Biochemist: The target is a PEP-utilising enzyme mobile domain-containing protein from Alphaproteobacteria: MVKAKARLIRDPRTEALAPGEILVARNTDPGWIAVFSNASAIVVERGSLLSHSAIVAREMGIPCVVALKGALDWIRDGETIEVDGARGVVTRSDV

The starting binder is a nanobody: QVQLQESGGGLVQAGGSLRLSCAASGSLSRIIFMGWYRQAPGKEREFVAAIYSSGITEYADSVKGRFTISRDNAKNTVYLQMNSLKPEDTAVYYCAVFLRLGKFKLYWGQGTQVTVSS

In silico complex, binder last:
């Protein structure tokens, strides 16, 4: 479980995380590797527990929630959120 | 703090094979994955293949079935066996190491040229 600022990233070439922020994206692939270096957790709208986001998060030892449809619309950029990877739950702290 | 040395690039005829090597040295605490990326002139760097500390591998769709990534943990070396090479595989190939040394860190090699002639 991790509680930190969410950072909505749509283009990994031009957008980045500050250290300890939570990555929120539509999906990821191995081309996003530079973005992951600062991530404390990963939240994606698409994918499964077998997708790239879940694999890299497990190897990093950080929480990951996949298939959270509408996450980019529901979570505000810079908002503090809590990610529970074991339960697959994201909670907004600043509601 | 981490040095990456690529080797094995060169000029090869279409249909041929090459084997790339990347030796990692320095402060190699917790490696998360080692892998290969490539960049052709005028294009963005793209993912080729990776091997995670667990042994899980990932490949770009464009190389599946032709390229094989492997590693020698004793030497901290990753290999890319490239078979059935095509002119489209022409690029500079970069080794990457993603690891935890206090923070998560990503290191890149200087690259090795692979040129596939028709």
């Amino acid at each position: 479980m991790v509680k930190a600022k969410a950072r909505l990233i749509r283009d990994p070439r031009t957008e980045a995380l500050a250290p300890g922020e939570i990555l929120v994206a539509r999906n990821t692939d191995p081309g996003w590797i530079a973005v992951f270096s600062n991530a404390s957790a990963i939240v994606v709208e698409r994918g499964s527990l077998l997708s790239h986001s879940a694999i890299v998060a497990r190897e990093m030892g950080i929480p990951c929630v996949v298939a959270l449809k509408g996450a980019l619309d529901w979570i505000r950029d810079g908002e503090t959120i809590e990610v529970d990877g074991a339960r697959g739950v994201v909670t907004r702290s600043d509601v | 703090q981490v040095q990456l040395q690529e080797s094995g690039g060169g000029l090869v005829q279409a249909g041929g094979s090459l084997r790339l090597s990347c030796a990692a040295s320095g402060s190699l605490s917790r490696i998360i994955f080692m892998g290969w990326y490539r960049q052709a002139p005028g294009k963005e760097r793209e993912f080729v293949a990776a091997i995670y500390s667990s042994g899980i591998t990932e490949y770009a769709d464009s190389v599946k079935g032709r390229f094989t990534i492997s590693r020698d943990n004793a030497k901290n070396t990753v290999y890319l066996q490239m078979n059935s090479l095509k002119p489209e595989d022409t690029a500079v190939y970069y080794c990457a190491v993603f690891l935890r040394l206090g923070k998560f860190k990503l290191y890149w090699g200087q690259g090795t040229q692979v040129t596939v002639s028709s």

How does it sit?

Structural biologist: Every structure and effect here is predicted, not measured. Numbering runs sequentially along each chain. Binder CDR3 and framework residues cover a largely nonpolar patch around target Pro30, Ile33 and Met60, while CDR2 hydrogen-bonds to target His52 and Glu59. Binder Glu44 forms a salt bridge with target Arg13.

Biochemist: The first trial swaps binder Glu58 in CDR2, hydrogen-bonded to target His52, to Phe, and Lys103 in CDR3, without steady contacts, to Arg. Gain, loss or wash?

Structural biologist: A predicted gain, so this becomes the parent sequence, the baseline for further swaps. Phe58 lies against target Pro30, His52 and Ile55, probably covering nonpolar surface better, and binder Tyr52 takes over the hydrogen bond. Arg103 only grazes the target.

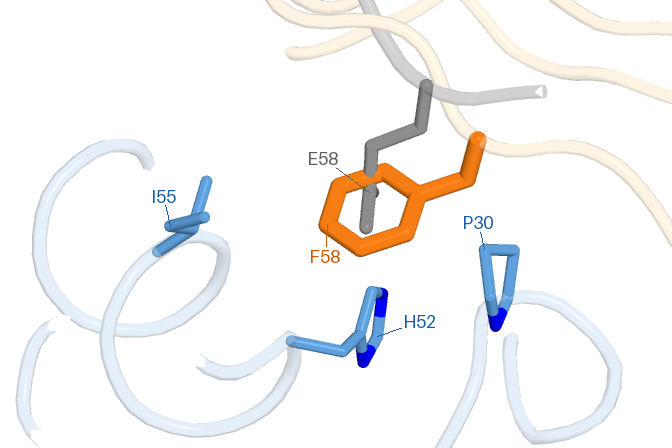
Glu58 to Phe beside target Pro30, His52 and Ile55, with the old side chain gray, the new orange and target residues blue. Each close-up shows one of several predicted models, with close polar atoms joined by dashes; only those that persist from model to model count as bonds in the text.

Biochemist: What would you expect from Phe58 to Tyr with Phe98 to Tyr? Phe98, in CDR3, contacts target Ile33, Phe36, Ser37 and Met60.

Structural biologist: Much weaker binding, probably. No reliable pose emerges, though burying hydroxyls against nonpolar surface could be costly.

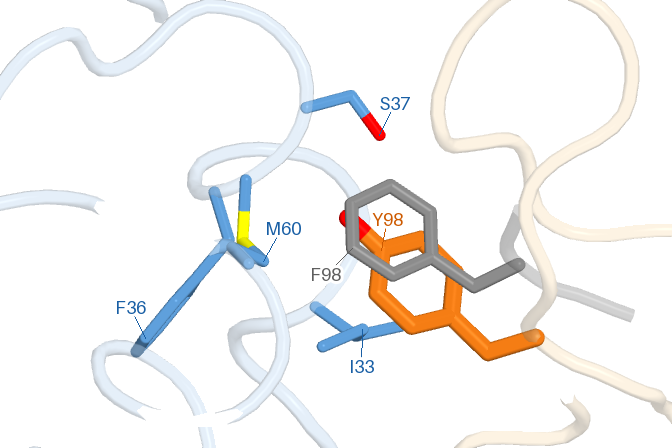
Phe98 to Tyr, with target Ile33, Phe36, Ser37 and Met60.

Biochemist: What happens with Phe98 to Trp and Phe104 to Tyr? Phe104, also in CDR3, touches target Ser37, Met60 and Ile62.

Structural biologist: Predicted binding drops sharply. Trp98 additionally reaches target Val56, and Tyr104 hydrogen-bonds to Met60's backbone but leaves Ser37 and Ile62. The added bulk may crowd the patch.

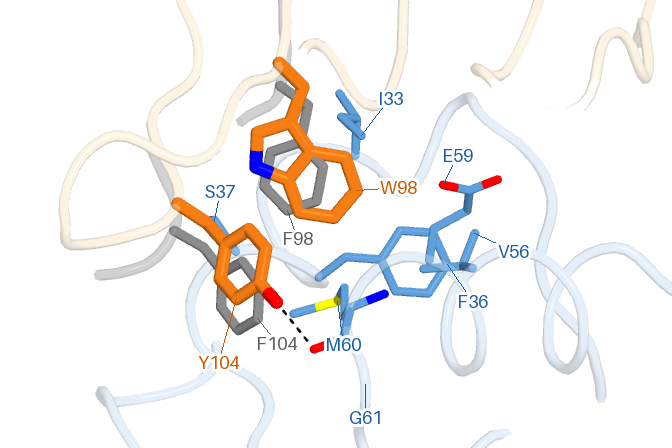
Phe98 to Trp and Phe104 to Tyr, around target Phe36, Ser37 and Met60.

Biochemist: Take Tyr52 to Phe, Ser54 to Thr, Arg103 to Glu and Phe104 to Tyr. Tyr52 and Ser54 hydrogen-bond to target His52 and Glu59, respectively. Would it lose grip?

Structural biologist: Yes, badly, in the prediction, with no dependable pose. Removing Tyr52's hydroxyl may contribute.

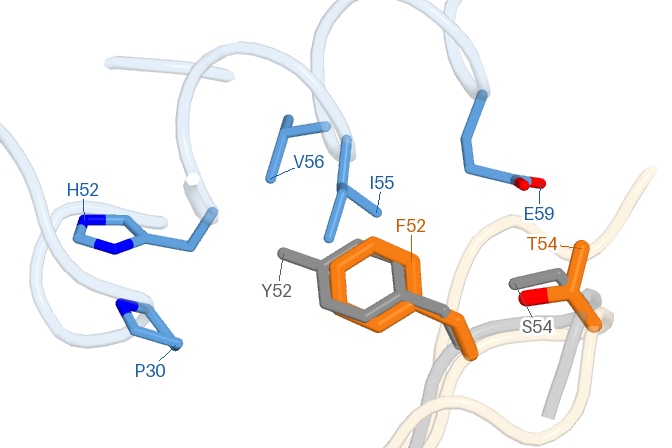
Tyr52 to Phe and Ser54 to Thr, near target His52 and Glu59.

Biochemist: Quick check on Phe98 to Leu with Leu106 to Thr, where Leu106 in CDR3 rests on target Ile33 and Ala34?

Structural biologist: A computed gain, and both carry forward. Leu98 gives up target Phe36, which binder Phe33 picks up along with Pro30, and Thr106 hydrogen-bonds to target Ile33's backbone. Smaller side chains may let the surfaces settle together.

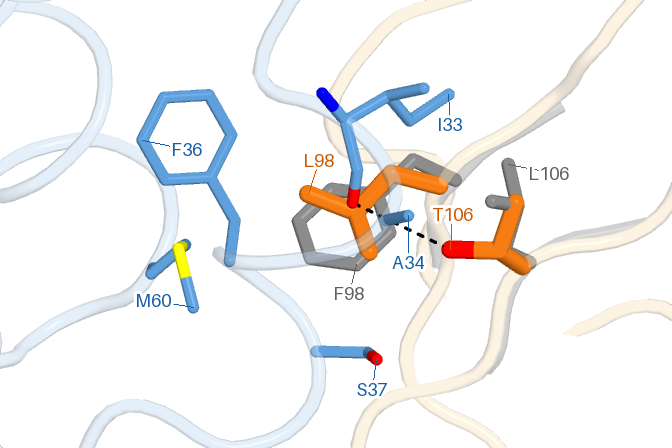
Phe98 to Leu and Leu106 to Thr, around target Ile33 and Ser37.

Biochemist: In CDR1, Ile32 touches target Glu59 and Met60, beside that Phe33. What would you expect from Ile32 to Thr and Phe33 to Asn?

Structural biologist: Far weaker binding, likely. Thr32 loses Met60 and Asn33 barely reaches target Ile33, apparently leaving nonpolar surface uncovered.

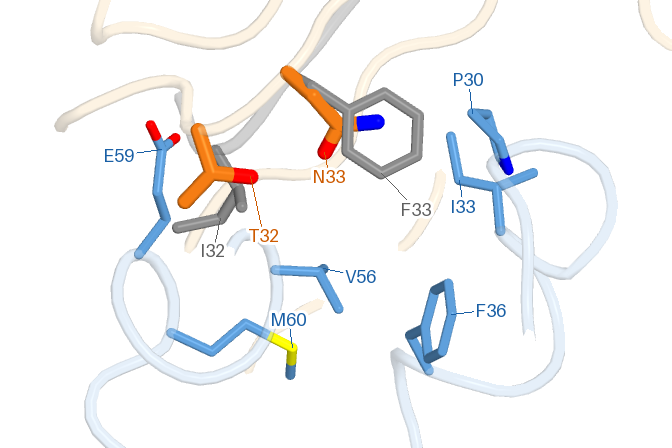
Ile32 to Thr and Phe33 to Asn, near target Ile33, Glu59 and Met60.

Biochemist: What happens with Phe33 to Tyr, Tyr52 to Phe, Phe58 to Asp and Phe104 to Tyr, all rings contacting the target?

Structural biologist: Modelled binding gets much weaker. Both new tyrosines hydrogen-bond to target backbone, but Phe52 cannot bond to His52, and Asp58 retains only Pro30. Those losses may outweigh the additions.

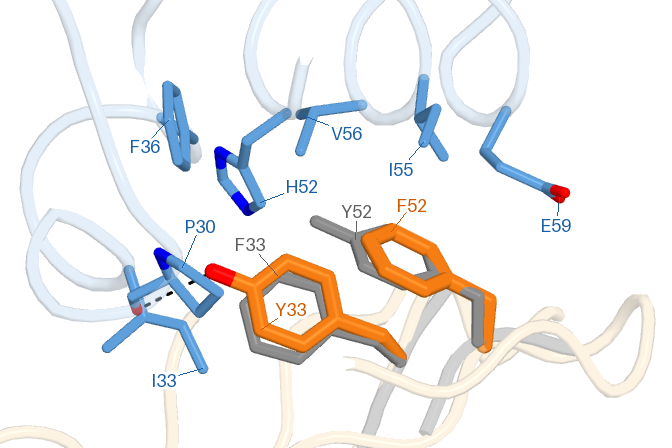
Phe33 to Tyr and Tyr52 to Phe, near target Pro30 and His52.

Biochemist: Would Tyr52 to Arg, Ser53 to Ala, Phe58 to Thr and Leu98 to Gln loosen it? Ser53 hydrogen-bonds to target Glu59; the others provide packing.

Structural biologist: Yes, its predicted grip loosens greatly, and its placement is uncertain. Replacing so much hydrophobic surface with polar groups is a plausible cause.

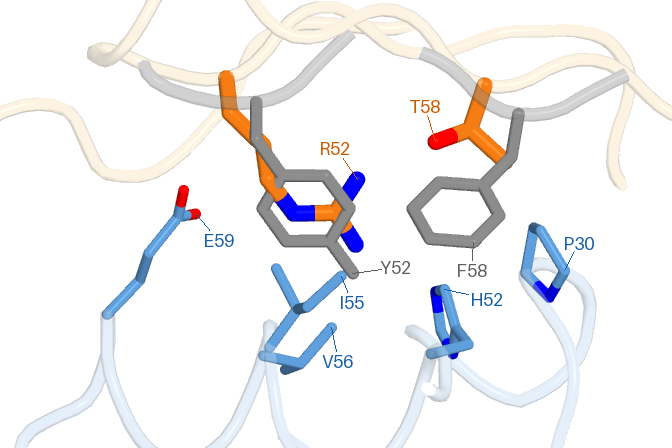
Tyr52 to Arg and Phe58 to Thr, near target Pro30, His52 and Ile55.

Biochemist: Tyr52 to Ala and Ser54 to Tyr, at the residues bonded to target His52 and Glu59: gain, loss or wash?

Structural biologist: A large predicted loss. Ala52 only brushes target Ile55, and Tyr54 leans on Glu59 without hydrogen-bonding. A ring at 54 seemingly cannot replace the one at 52.

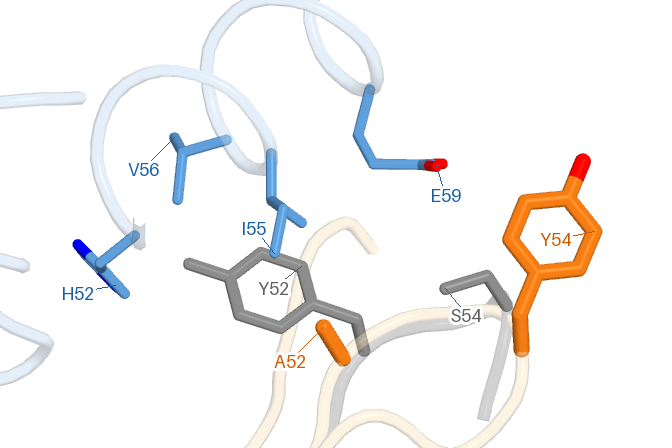
Tyr52 to Ala and Ser54 to Tyr, near target His52, Ile55 and Glu59.

Biochemist: What would you expect from Phe58 to Tyr plus three reversions: Leu98 to Phe, Arg103 to Lys and Thr106 to Leu? Thr106 holds target Ile33's backbone.

Structural biologist: Weaker binding, probably. That bond disappears, Tyr58 misses target Ile55, and binder Phe33 loses Pro30 and Phe36. Tyr58 does allow a pose here, which suggests Tyr98 was the bigger problem in the second trial.

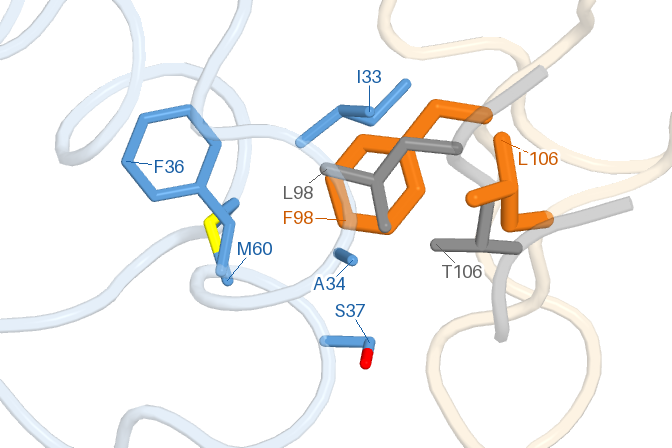
Leu98 to Phe and Thr106 to Leu, around target Ile33 and Phe36.

Biochemist: Leu98 contacts target Ile33, Ser37 and Met60, while Lys105 skims Ser37. What happens with Leu98 to Tyr and Lys105 to Pro?

Structural biologist: Predicted binding falls steeply, without a trustworthy pose. Tyr98 is again suspect, though proline could also distort CDR3.

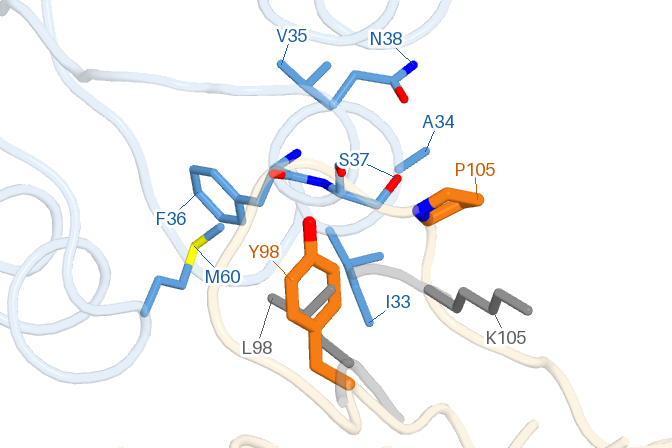
Leu98 to Tyr and Lys105 to Pro, laid onto the parent's pose near target Ile33, Ser37 and Met60.

Biochemist: Would it lose grip with Ser54 to Asp, Phe58 to Val, Phe104 to Gln and Thr106 to Trp, all at contact positions?

Structural biologist: Yes, heavily, by prediction, and no convincing pose forms. Asp54 might repel target Glu59, and two packing rings are gone.

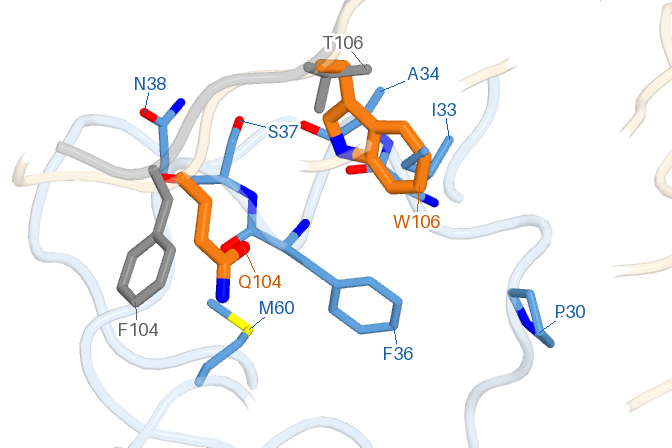
Thr106 to Trp and Phe104 to Gln, laid onto the parent's pose near target Ile33, Ser37 and Met60.

Biochemist: Phe104 to Asn, against target Ser37 and Met60, with Lys105 to Asp: gain or loss?

Structural biologist: A large computed loss. Asn104 keeps both neighbours, though an amide probably suits methionine less well. Asp105 still skims Ser37, and binder Ser54 loses its bond to Glu59.

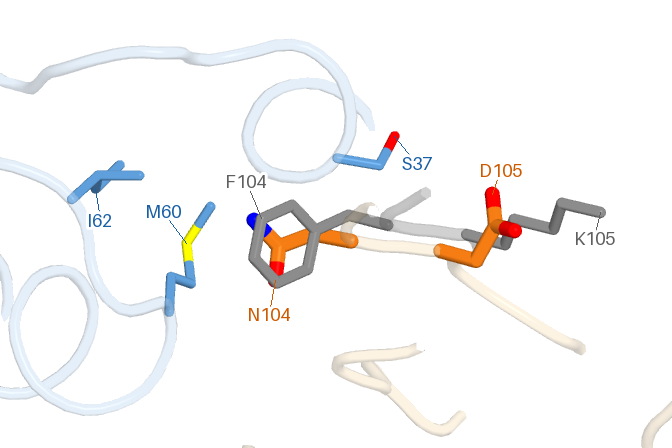
Phe104 to Asn and Lys105 to Asp, near target Ser37, Met60 and Ile62.

Biochemist: What would you expect from Ser29 to Phe, Ser53 to Asn, Lys105 to Arg and Thr106 to Asn? Ser29 has no steady contact; Ser53 and Thr106 make hydrogen bonds.

Structural biologist: Stronger binding, probably, and all four join the parent sequence. Asn106 stays against target Ile33 but hydrogen-bonds to Ser37 instead. Asn53 loses the Glu59 bond, and Phe29 and Arg105 make little or no contact, so contacts don't readily explain the gain.

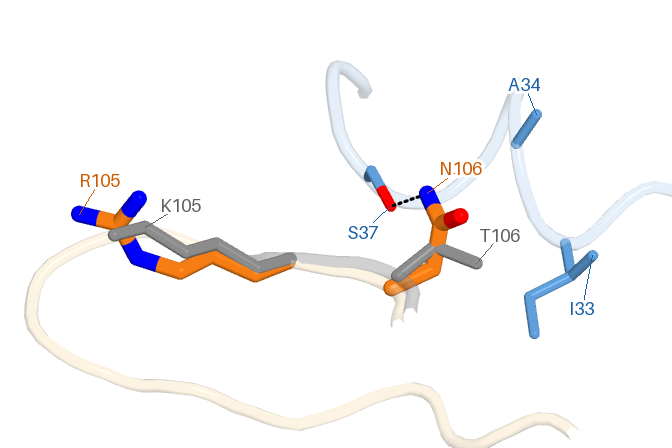
Thr106 to Asn and Lys105 to Arg, near target Ile33, Ala34 and Ser37.

Biochemist: Binder Phe33 now touches target Pro30, Ile33 and Val56, and Ala96 grazes Ile33. What happens with Phe33 to Tyr and Ala96 to Phe?

Structural biologist: Modelled binding weakens greatly. Phe96 meets target Ile33 and Tyr33 hydrogen-bonds to Pro30's backbone, but binder Tyr37 loses its own bond and packing there. The larger residues may displace it.

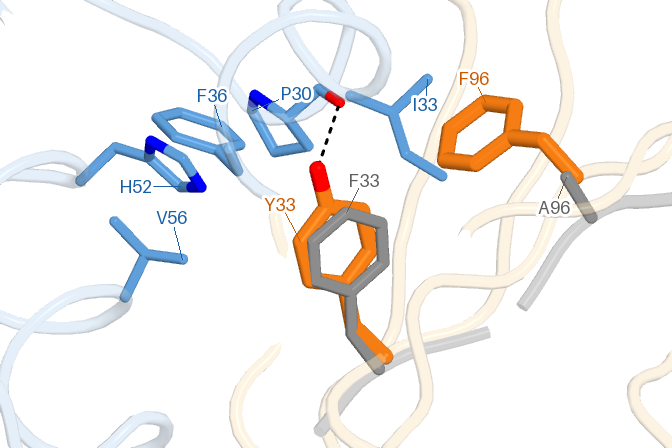
Phe33 to Tyr and Ala96 to Phe, near target Pro30 and Ile33.

Biochemist: Would Ala96 to Phe loosen it alongside Phe33 to Leu, Tyr52 to Leu and Phe58 to Tyr, the rings spanning target Pro30 to Val56?

Structural biologist: Yes, greatly, in the prediction. Both leucines make sparser contacts, and Tyr58 misses target Ile55. Binder Tyr37 again leaves Pro30, pointing to crowding by Phe96.

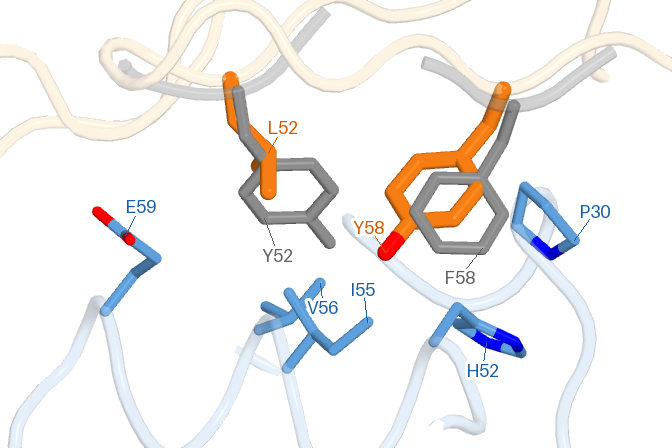
Phe58 to Tyr and Tyr52 to Leu, near target His52, Ile55 and Val56.

Biochemist: Quick check on Ser54 to Arg and Arg103 to Tyr? Ser54 bonds to target Glu59, and Arg103 brushes Asn38.

Structural biologist: A predicted loss. Arg54 forms a salt bridge with Glu59 but approaches target Arg58, whose like charge may cancel the benefit. Tyr103 makes no lasting contact.

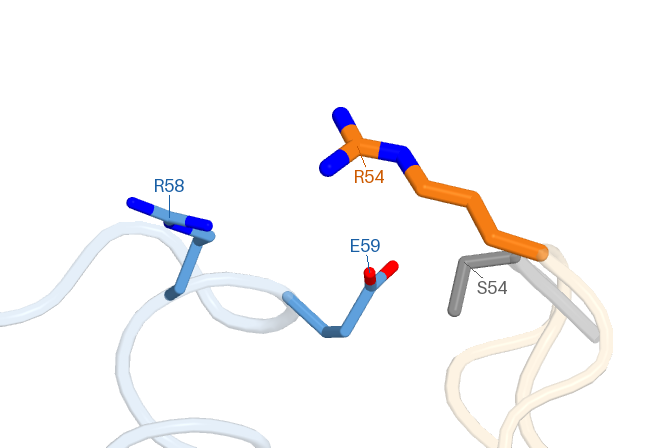
Ser54 to Arg, beside target Arg58 and Glu59.

Biochemist: What would you expect from Phe58 to Asp, against target Pro30, His52 and Ile55, with Phe104 to Tyr, against Ser37 and Met60?

Structural biologist: Much weaker binding, likely. Asp58 keeps only Pro30, and Tyr104's bond to Met60's backbone apparently cannot make up for that.

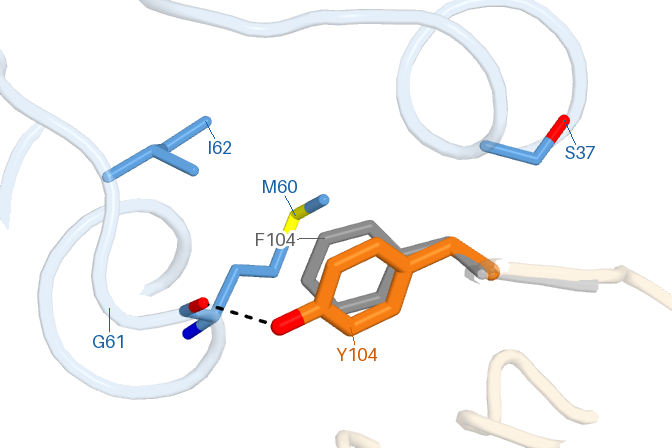
Phe104 to Tyr, near target Ser37, Met60 and Ile62.

Biochemist: What happens with Phe33 to Trp, Tyr52 to Phe, Leu98 to Asp and Phe104 to Tyr, all covering the central patch?

Structural biologist: Computed binding falls sharply, and the pose shifts. Trp33 and Asp98 hydrogen-bond to target Ser37, while Tyr104 leaves Met60 for Pro19 and Asn38. The nonpolar patch probably tolerates a charge poorly.

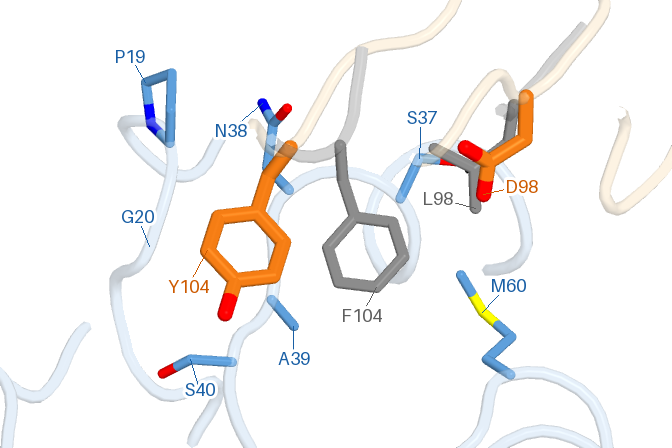
Phe104 to Tyr and Leu98 to Asp, with the old binder laid onto the new pose near target Pro19, Ser37 and Asn38.

Biochemist: Which design comes out best?

Structural biologist: The one carrying Phe29, Asn53, Phe58, Leu98, Arg103, Arg105 and Asn106, predicted to bind far better than the start, with a confidently modelled interface: QVQLQESGGGLVQAGGSLRLSCAASGSLFRIIFMGWYRQAPGKEREFVAAIYNSGITFYADSVKGRFTISRDNAKNTVYLQMNSLKPEDTAVYYCAVLLRLGRFRNYWGQGTQVTVSS

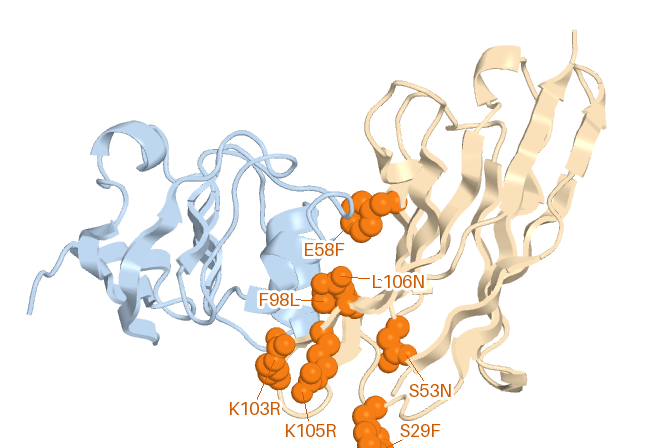
The final complex, target pale blue and binder pale orange, with side chains that differ from the start as orange spheres.

Biochemist: So what does this target want?

Structural biologist: Swaps came in groups, so individual credit is inferred. The predictions favor nonpolar cover of target Pro30, Ile33, Ile55 and Met60, using binder Ile32, Phe33, Phe58, Phe104 and a modest leucine at 98. They favor hydrogen bonds from binder Tyr37 to Pro30's backbone, Tyr52 to His52, Ser54 to Glu59, and a small polar residue at 106 to Ile33's backbone or Ser37. They argue against bulk at binder 96, tyrosine or tryptophan at 98, charges on the nonpolar patch, and extra hydroxyls at 33, 58 or 104, even where these add a hydrogen bond.